The nanobody covers a helical face of its target, an HMA domain-containing protein from Pseudomonadota, along with the edges of neighbouring loops. The surface is rich in threonine and small nonpolar side chains, with a few charges among them.

Target sequence: MCGEHQHNAACASEPAVSGVRFKVADMTCDHCAGTIRKAFATTMPGTEISIDLASREVTVAGDAAVAAETLRTAGYEPQPIG

Starting nanobody: QVQLQESGGGLVQAGGSLRLTCALSERNDNIRLLGWFRQPPGKEREFVASLFLAVNIAHYTDSVKGRFTISRDNAENTLYLQMNSLKTEDTAVYYCAAGALLGAGPHGFKVYWGQGTQVTVSS

Predicted structure:
């Protein structure tokens, strides 16, 4: 997984995830990605997600409302971004 | 520790109805999510329905929308799945699940699972 934010191009090892994007400013700990992935595995299994800890962004190929509530369930407040 | 116990499974004819019940062993303010999953014979466990407790919003897999309803009774600490218009493809072991946020770290979000209840839909 490589950093792609501030509009940098994604690296070849992670294809772009088409979906809704969220800024998650409180993704401040090393464990945040694991917690978020577990919540999505529970609420939206099989849905592609991309987590960029450097830019604090999460991209979800799925329903925006379910994704936002999944992040809140995991303890993170999302801000939709375009 | 949250323990979950399912009940209400059984044998039912196609077109019939069943109501599954999941009793939770304790109130726990850390529980943020309740849900139902199922494992059909010879297949992996799959998502059925979830209830986001903070906003009381339900989410369903497409194959059960309009037929299944997830709900809870907070006073009784009980989760329900009302299953109507049952089809043979709904045959599975049904599991309830609770997702809890216990803090930061790699184990901050924990999922507790029940033991399962068998639902068999005959034609």
């Amino acid at each position: 997984m490589c950093g792609e934010h501030q509009h940098n191009a994604a690296c070849a090892s992670e294809p772009a995830v088409s979906g809704v994007r969220f800024k998650v400013a409180d993704m401040t700990c090393d464990h945040c990605a694991g917690t978020i992935r577990k919540a999505f595995a529970t609420t939206m299994p099989g849905t592609e997600i991309s987590i960029d800890l450097a830019s604090r962004e999460v991209t979800v190929a799925g329903d925006a409302a379910v994704a936002a509530e999944t992040l809140r369930t995991a303890g993170y407040e999302p801000q939709p971004i375009g | 520790q949250v323990q979950l116990q399912e009940s209400g499974g059984g044998l039912v004819q196609a077109g019939g109805s069943l109501r599954l019940t999941c009793a939770l062993s304790e109130r726990n303010d850390n529980i943020r999510l309740l849900g139902w999953f199922r494992q059909p014979p010879g297949k992996e466990r799959e998502f059925v329905a979830s209830l986001f407790l903070a906003v009381n919003i339900a989410h369903y897999t497409d194959s059960v929308k309009g037929r299944f309803t997830i709900s809870r009774d907070n006073a009784e600490n009980t989760l329900y799945l009302q299953m109507n218009s049952l089809k043979t493809e709904d045959t599975a072991v049904y599991y309830c699940a609770a997702g809890a946020l216990l803090g930061a770290g790699p184990h901050g979000f924990k999922v507790y699972w029940g033991q399962g209840t068998q639902v068999t839909v005959s034609s």

Nothing here is measured: the structures are computed, and each reported effect rests on how a structure prediction model scores the interface. Nanobody numbering is sequential, not by an antibody scheme.

At the start, the binder's CDR1 places Arg32 on target Thr73 and Leu33 on target Thr42 and Thr43. CDR2 covers target Val66 and Glu69, CDR3 reaches target Thr35, Lys38 and Ala74, and framework Phe37 and Phe47 meet target Thr42 and Pro45. Each trial makes substitutions in the parent, the best binder so far, which stays in place unless a variant improves on it.

Trial 1 changes phenylalanine 52 to serine and glycine 105 to serine, and scores far below the parent. Binder Phe52 in CDR2 lies across target Thr43, Val66 and Glu69, while the backbone of Gly105 in CDR3 hydrogen-bonds to target Thr35. The variant has no reliable placement, so the loss of the ring is only a plausible cause.

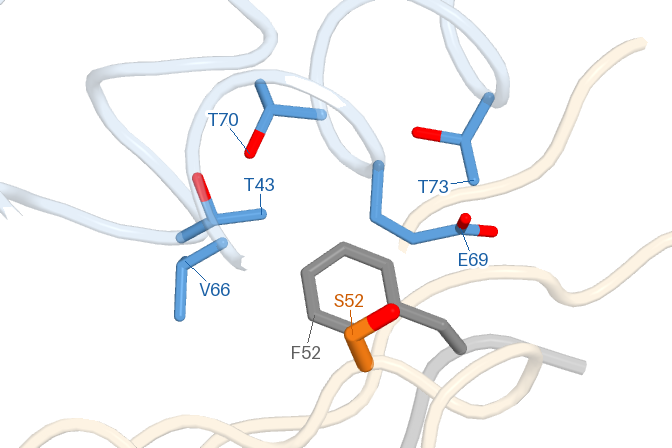
Phenylalanine 52 to serine near target Thr43, Val66 and Glu69, with the old side chain gray, the new one orange and target residues blue. Here and below, any dashes link polar atoms that lie close in one sampled model; only those that persist from model to model count as bonds in the text.

Trial 2, leucine 33 to serine with glycine 108 to alanine, scores about level with the parent. Ser33 only grazes the target, Ala108 makes no steady contact, and the hydrogen bond from Gly105 disappears. Binder Phe47 and Ser50 now rest on target Thr43, with Ser50 hydrogen-bonding to its backbone, which may compensate.

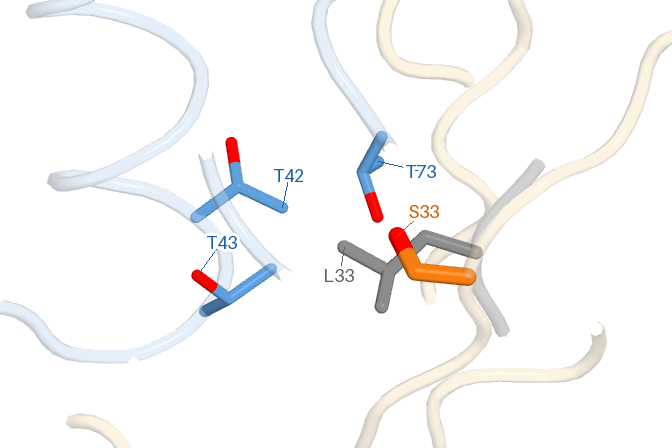
Leucine 33 to serine, with target Thr42, Thr43 and Thr73.

Trial 3 takes arginine 32, leucine 101 and glycine 105 each to phenylalanine, giving a far poorer predicted binder. The original residues meet target Thr73, Ala74 and Thr35, respectively. Three new rings may crowd the interface, but the modelled arrangement is too uncertain to show this.

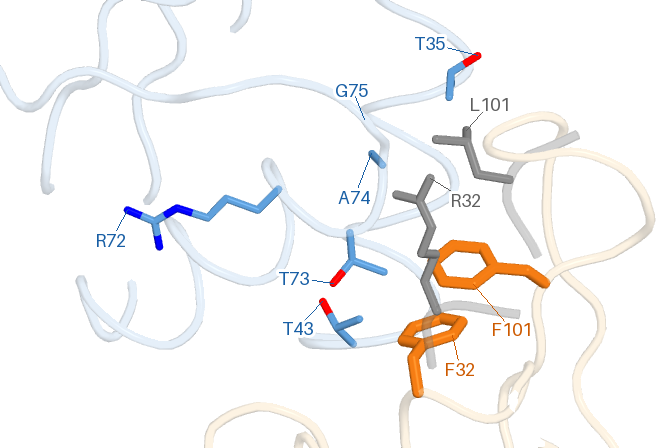
Arginine 32 and leucine 101 to phenylalanine, near target Thr73 and Ala74.

In trial 4, arginine 32 to glutamine and leucine 101 to valine are together predicted to destabilize the complex. Both side chains become shorter and might no longer reach target Thr73 and Ala74, though no dependable pose emerges to check this.

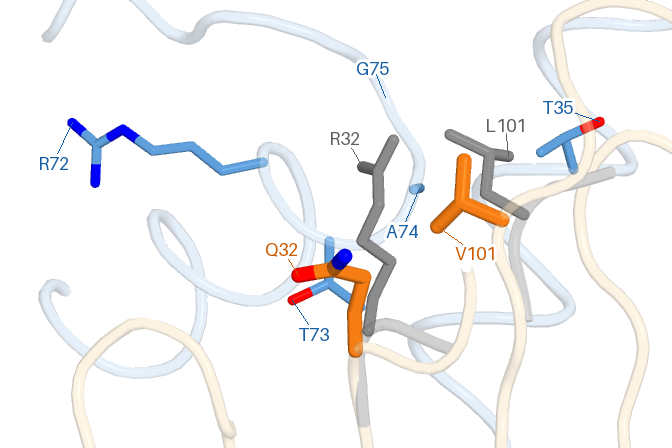
Arginine 32 to glutamine and leucine 101 to valine, near target Thr73 and Ala74.

Trial 5 pairs phenylalanine 52 to tryptophan with phenylalanine 109 to tryptophan and scores far below the parent. Binder Phe109 in CDR3 sits against target Lys38, Ala39 and Thr73, and its backbone hydrogen-bonds to that lysine. Either site may lack room for a larger ring, but the variant cannot be placed reliably.

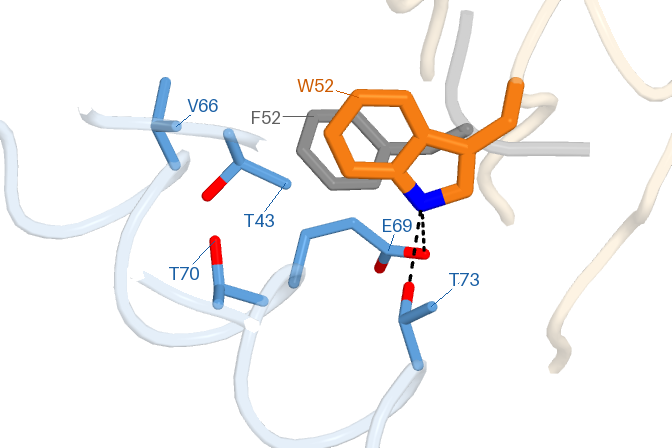
Phenylalanine 52 to tryptophan, with target Thr43, Val66 and Glu69.

Trial 6, phenylalanine 52 to tyrosine with glycine 105 to serine, is a much poorer predicted binder. Its position on the target is unresolved. Tyrosine keeps the ring and adds a hydroxyl, which can be costly to bury. Because trial 1 also contains Ser105, that substitution could account for both results.

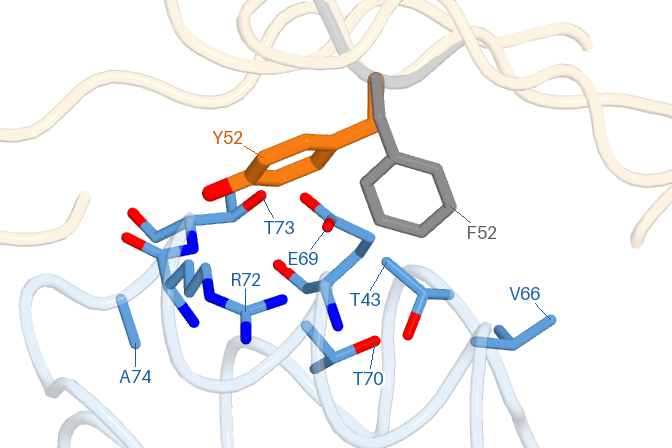
Phenylalanine 52 to tyrosine, overlaid on the parent's pose near target Thr43, Val66 and Glu69.

Trial 7 changes isoleucine 57 to leucine and glycine 99 to isoleucine, and scores far above the parent. Neither original residue has a steady contact. Now Leu57 in CDR2 lies on target Ala65 and Val66, and Ile99 in CDR3 on target Thr73. Binder Leu33 and Phe109 also gain contacts, although Leu33 leaves target Thr42, Phe52 leaves target Thr43, and the Gly105 hydrogen bond is lost. Covering more nonpolar surface probably helps, though the credit cannot be divided. Both substitutions enter the parent.

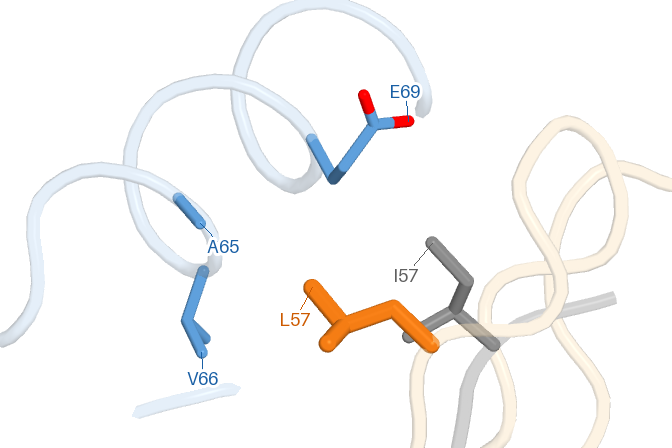
Isoleucine 57 to leucine, with target Ala65, Val66 and Glu69.

Trial 8, alanine 54 to arginine alone, is predicted to stabilize the complex. The alanine in CDR2 hardly reaches target Glu69, whereas arginine forms a salt bridge with it and lies against target Arg72. The charge pair seems to outweigh repulsion between the two arginines. Arg54 is carried forward.

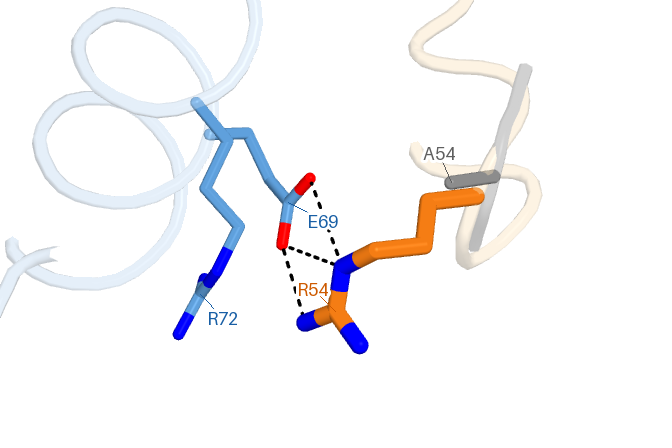
Alanine 54 to arginine, with target Glu69 and Arg72.

Trial 9 combines phenylalanine 52 to leucine, arginine 54 to glycine and proline 106 to serine, and is a far poorer predicted binder. Leu52 keeps target Val66 and Glu69 but misses Thr70, which the ring reaches in this parent. Gly54 has no salt bridge, and Ser106 gives up the proline's contacts with target Asp26 and Tyr76. Binder Ile99 also leaves target Thr73, and new contacts from Leu101 and His107 apparently cannot make up the difference.

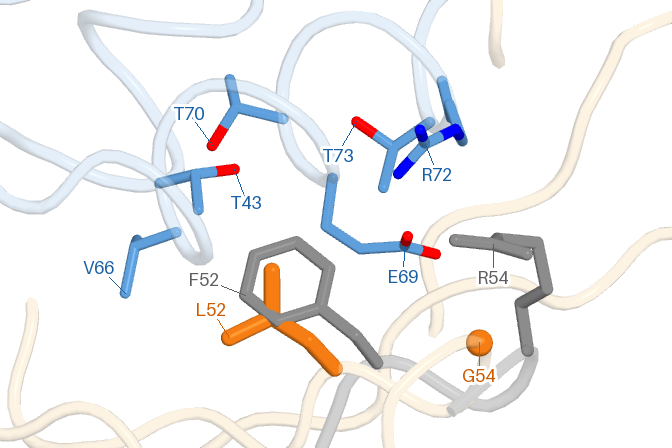
Phenylalanine 52 to leucine and arginine 54 to glycine, with target Glu69, Thr70 and Arg72.

With arginine 54 to phenylalanine, isoleucine 99 to leucine and leucine 101 to valine, trial 10 scores below the parent. Leu99 still meets target Thr73, and Val101 settles against target Thr73 and Gly75. Phe54 makes no lasting contact, so the missing salt bridge is a likely cause, although binder Pro106 also leaves target Asp26.

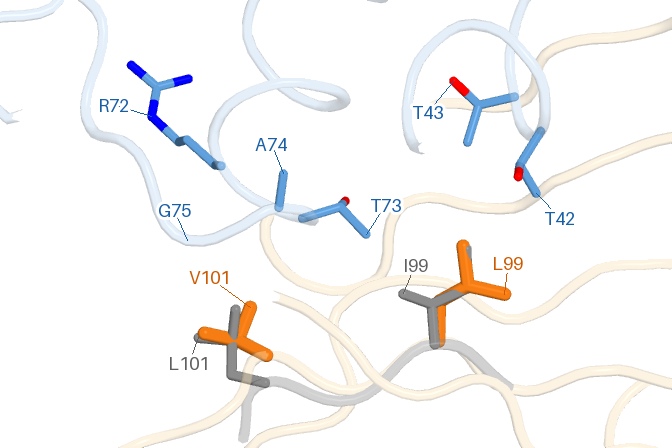
Isoleucine 99 to leucine and leucine 101 to valine, near target Thr73 and Gly75.

Trial 11 brings asparagine 30 to arginine, asparagine 56 to glycine and valine 111 to isoleucine, yielding a better predicted binder. Positions 30 in CDR1 and 56 in CDR2 make no steady contact before or after, and Ile111 in CDR3 only brushes target Thr42. Binder Phe47 gains target Thr43 while Pro106 loses target Asp26. These small shifts do not explain the gain. All three substitutions join the parent.

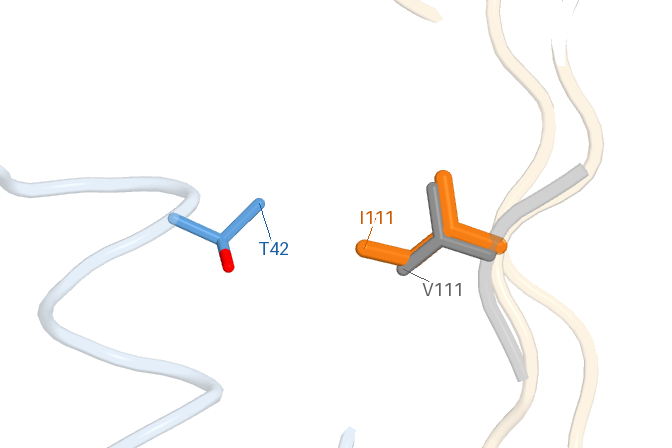
Valine 111 to isoleucine, with target Thr42.

Trial 12, leucine 33 to phenylalanine, phenylalanine 52 to lysine and glycine 108 to proline, is predicted to destabilize the complex severely. It adds bulk beside target Thr43 and Thr73, replaces the ring over target Val66 with a charge, and constrains CDR3. With no trustworthy pose, any of these could be responsible.

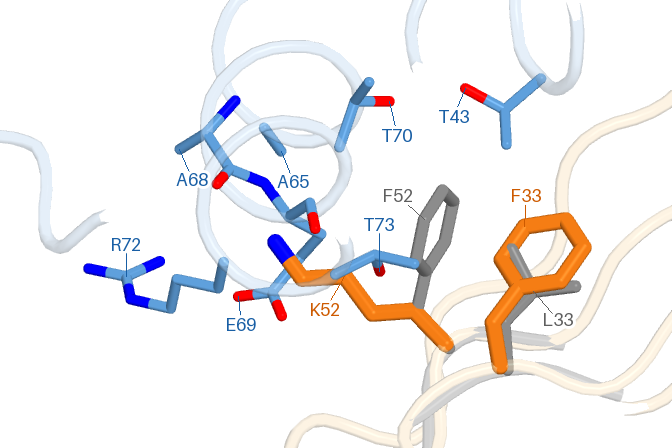
Phenylalanine 52 to lysine and leucine 33 to phenylalanine, overlaid on the parent's pose near target Thr43, Glu69 and Thr73.

Trial 13, glycine 105 to tyrosine, scores about the same as the parent. The glycine no longer has a steady partner, and tyrosine adds a contact with target Asp26 to no clear benefit. This parent tolerates a ring here, although the starting design, with its hydrogen bond at this position, might not.

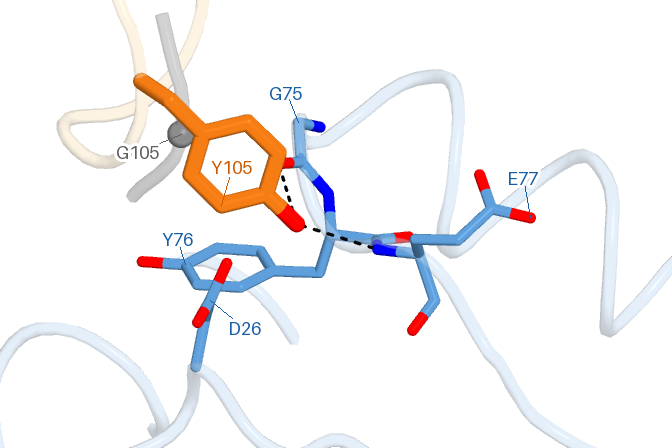
Glycine 105 to tyrosine, with target Asp26 and Tyr76.

Changing histidine 59 to tyrosine in trial 14 leaves predicted binding essentially unchanged. Both rings rest on target Val66 from CDR2, and tyrosine also reaches target Met44. The extra contact seems to add little, and His59 stays.

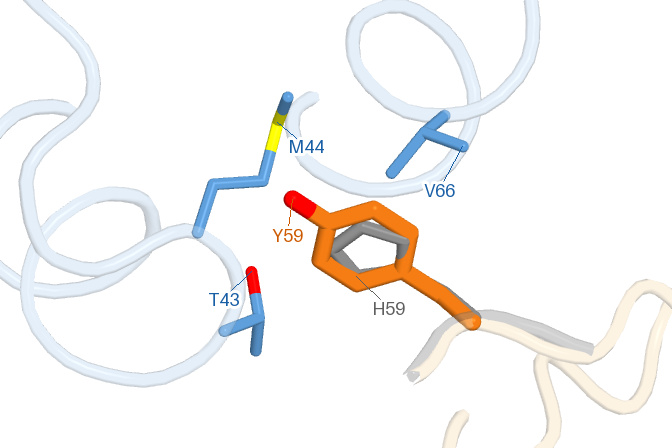
Histidine 59 to tyrosine, with target Met44 and Val66.

Trial 15, leucine 57 to serine, is a poorer predicted binder. The short polar side chain loses target Ala65 and Val66, and binder Phe52 slips off target Thr70. This lone substitution supports a role for Leu57 in covering the nonpolar patch, and perhaps in steadying CDR2.

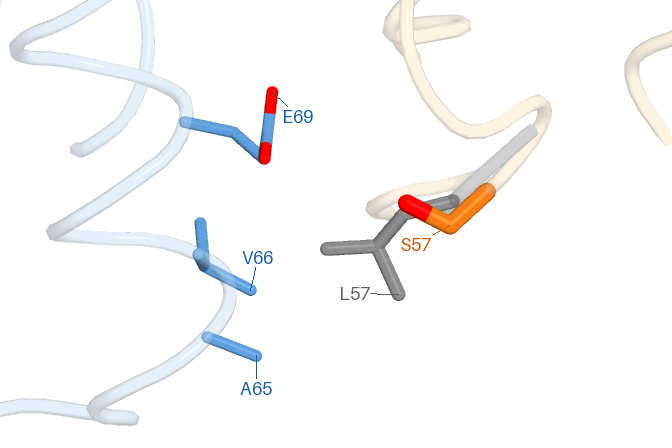
Leucine 57 to serine, with target Ala65 and Val66.

Trial 16 changes phenylalanine 52 to isoleucine and glycine 108 to leucine, and scores far below the parent. A branched side chain may fit poorly where the flat ring spans target Val66, Glu69 and Thr70, and leucine may crowd a spot where glycine skims target Thr35 and Ala74. The pose is too uncertain to tell.

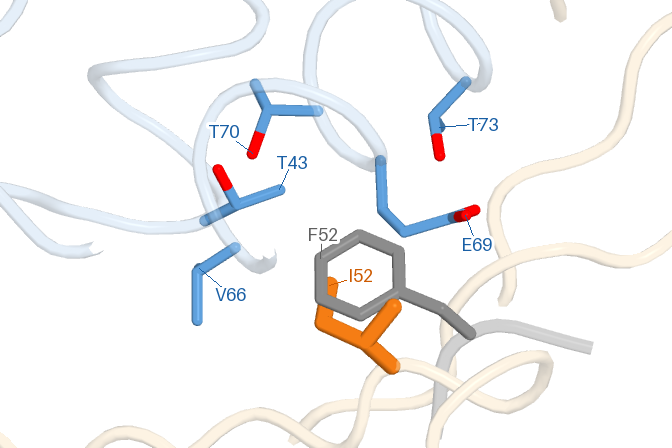
Phenylalanine 52 to isoleucine, with target Val66, Glu69 and Thr70.

In trial 17, leucine 57 to alanine with isoleucine 99 to tyrosine gives a much poorer predicted binder. Tyr99 keeps target Thr73, adds target Thr42 and Thr43, and hydrogen-bonds to Thr42. Yet Ala57 loses target Ala65 and Val66, and binder Phe52 again leaves target Thr70. The drop exceeds that with Ser57, so the tyrosine may carry its own cost despite its added contacts.

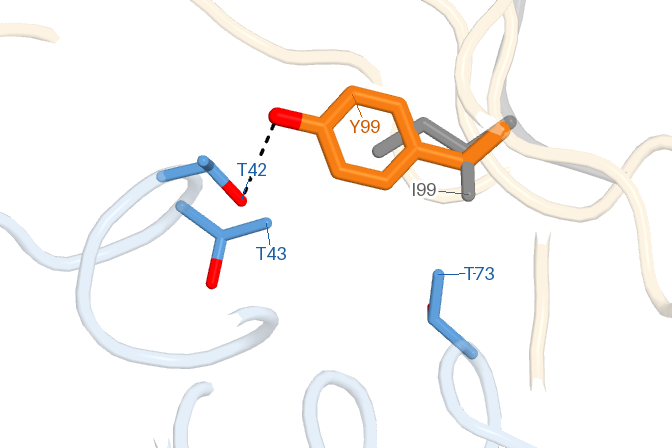
Isoleucine 99 to tyrosine, with target Thr42, Thr43 and Thr73.

The best design is the one from trial 11, which scores far above the start and has a confidently modelled interface. It carries Arg30, Arg54, Gly56, Leu57, Ile99 and Ile111.

Final nanobody: QVQLQESGGGLVQAGGSLRLTCALSERNDRIRLLGWFRQPPGKEREFVASLFLRVGLAHYTDSVKGRFTISRDNAENTLYLQMNSLKTEDTAVYYCAAIALLGAGPHGFKIYWGQGTQVTVSS

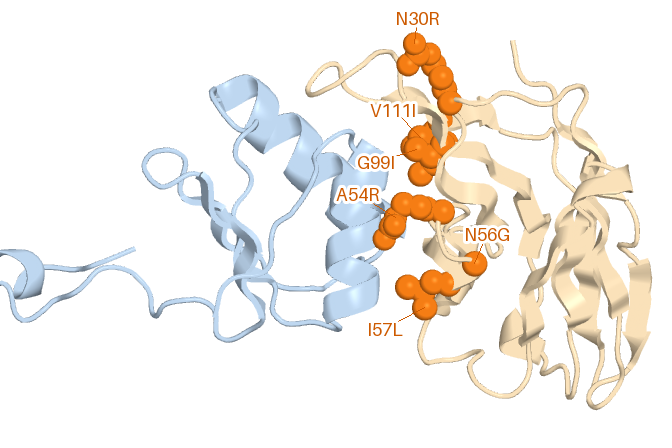
The final complex, with the target pale blue, the binder pale orange and side chains that differ from the start as orange spheres.

The predictions favor nonpolar coverage of this helical face, joined by a well-placed charge pair. The clearest evidence is for a sizeable nonpolar side chain, leucine, at binder position 57 over target Ala65 and Val66, and for arginine at 54 opposite target Glu69. They also favor an aliphatic residue such as isoleucine at 99 on target Thr73, and keeping Phe52 across target Val66, Glu69 and Thr70. Every variant lacking Phe52 scores far lower, though each has other substitutions too. Binder Arg32, Leu33, Phe37, Phe47, Val55, His59 and Phe109 complete the modelled interface.

The predictions argue against shrinking position 57, removing the charge at 54, or adding several bulky rings at once. Extra contacts alone are not enough, since tyrosine at 59 or 105 touches more of the target without improving predicted binding.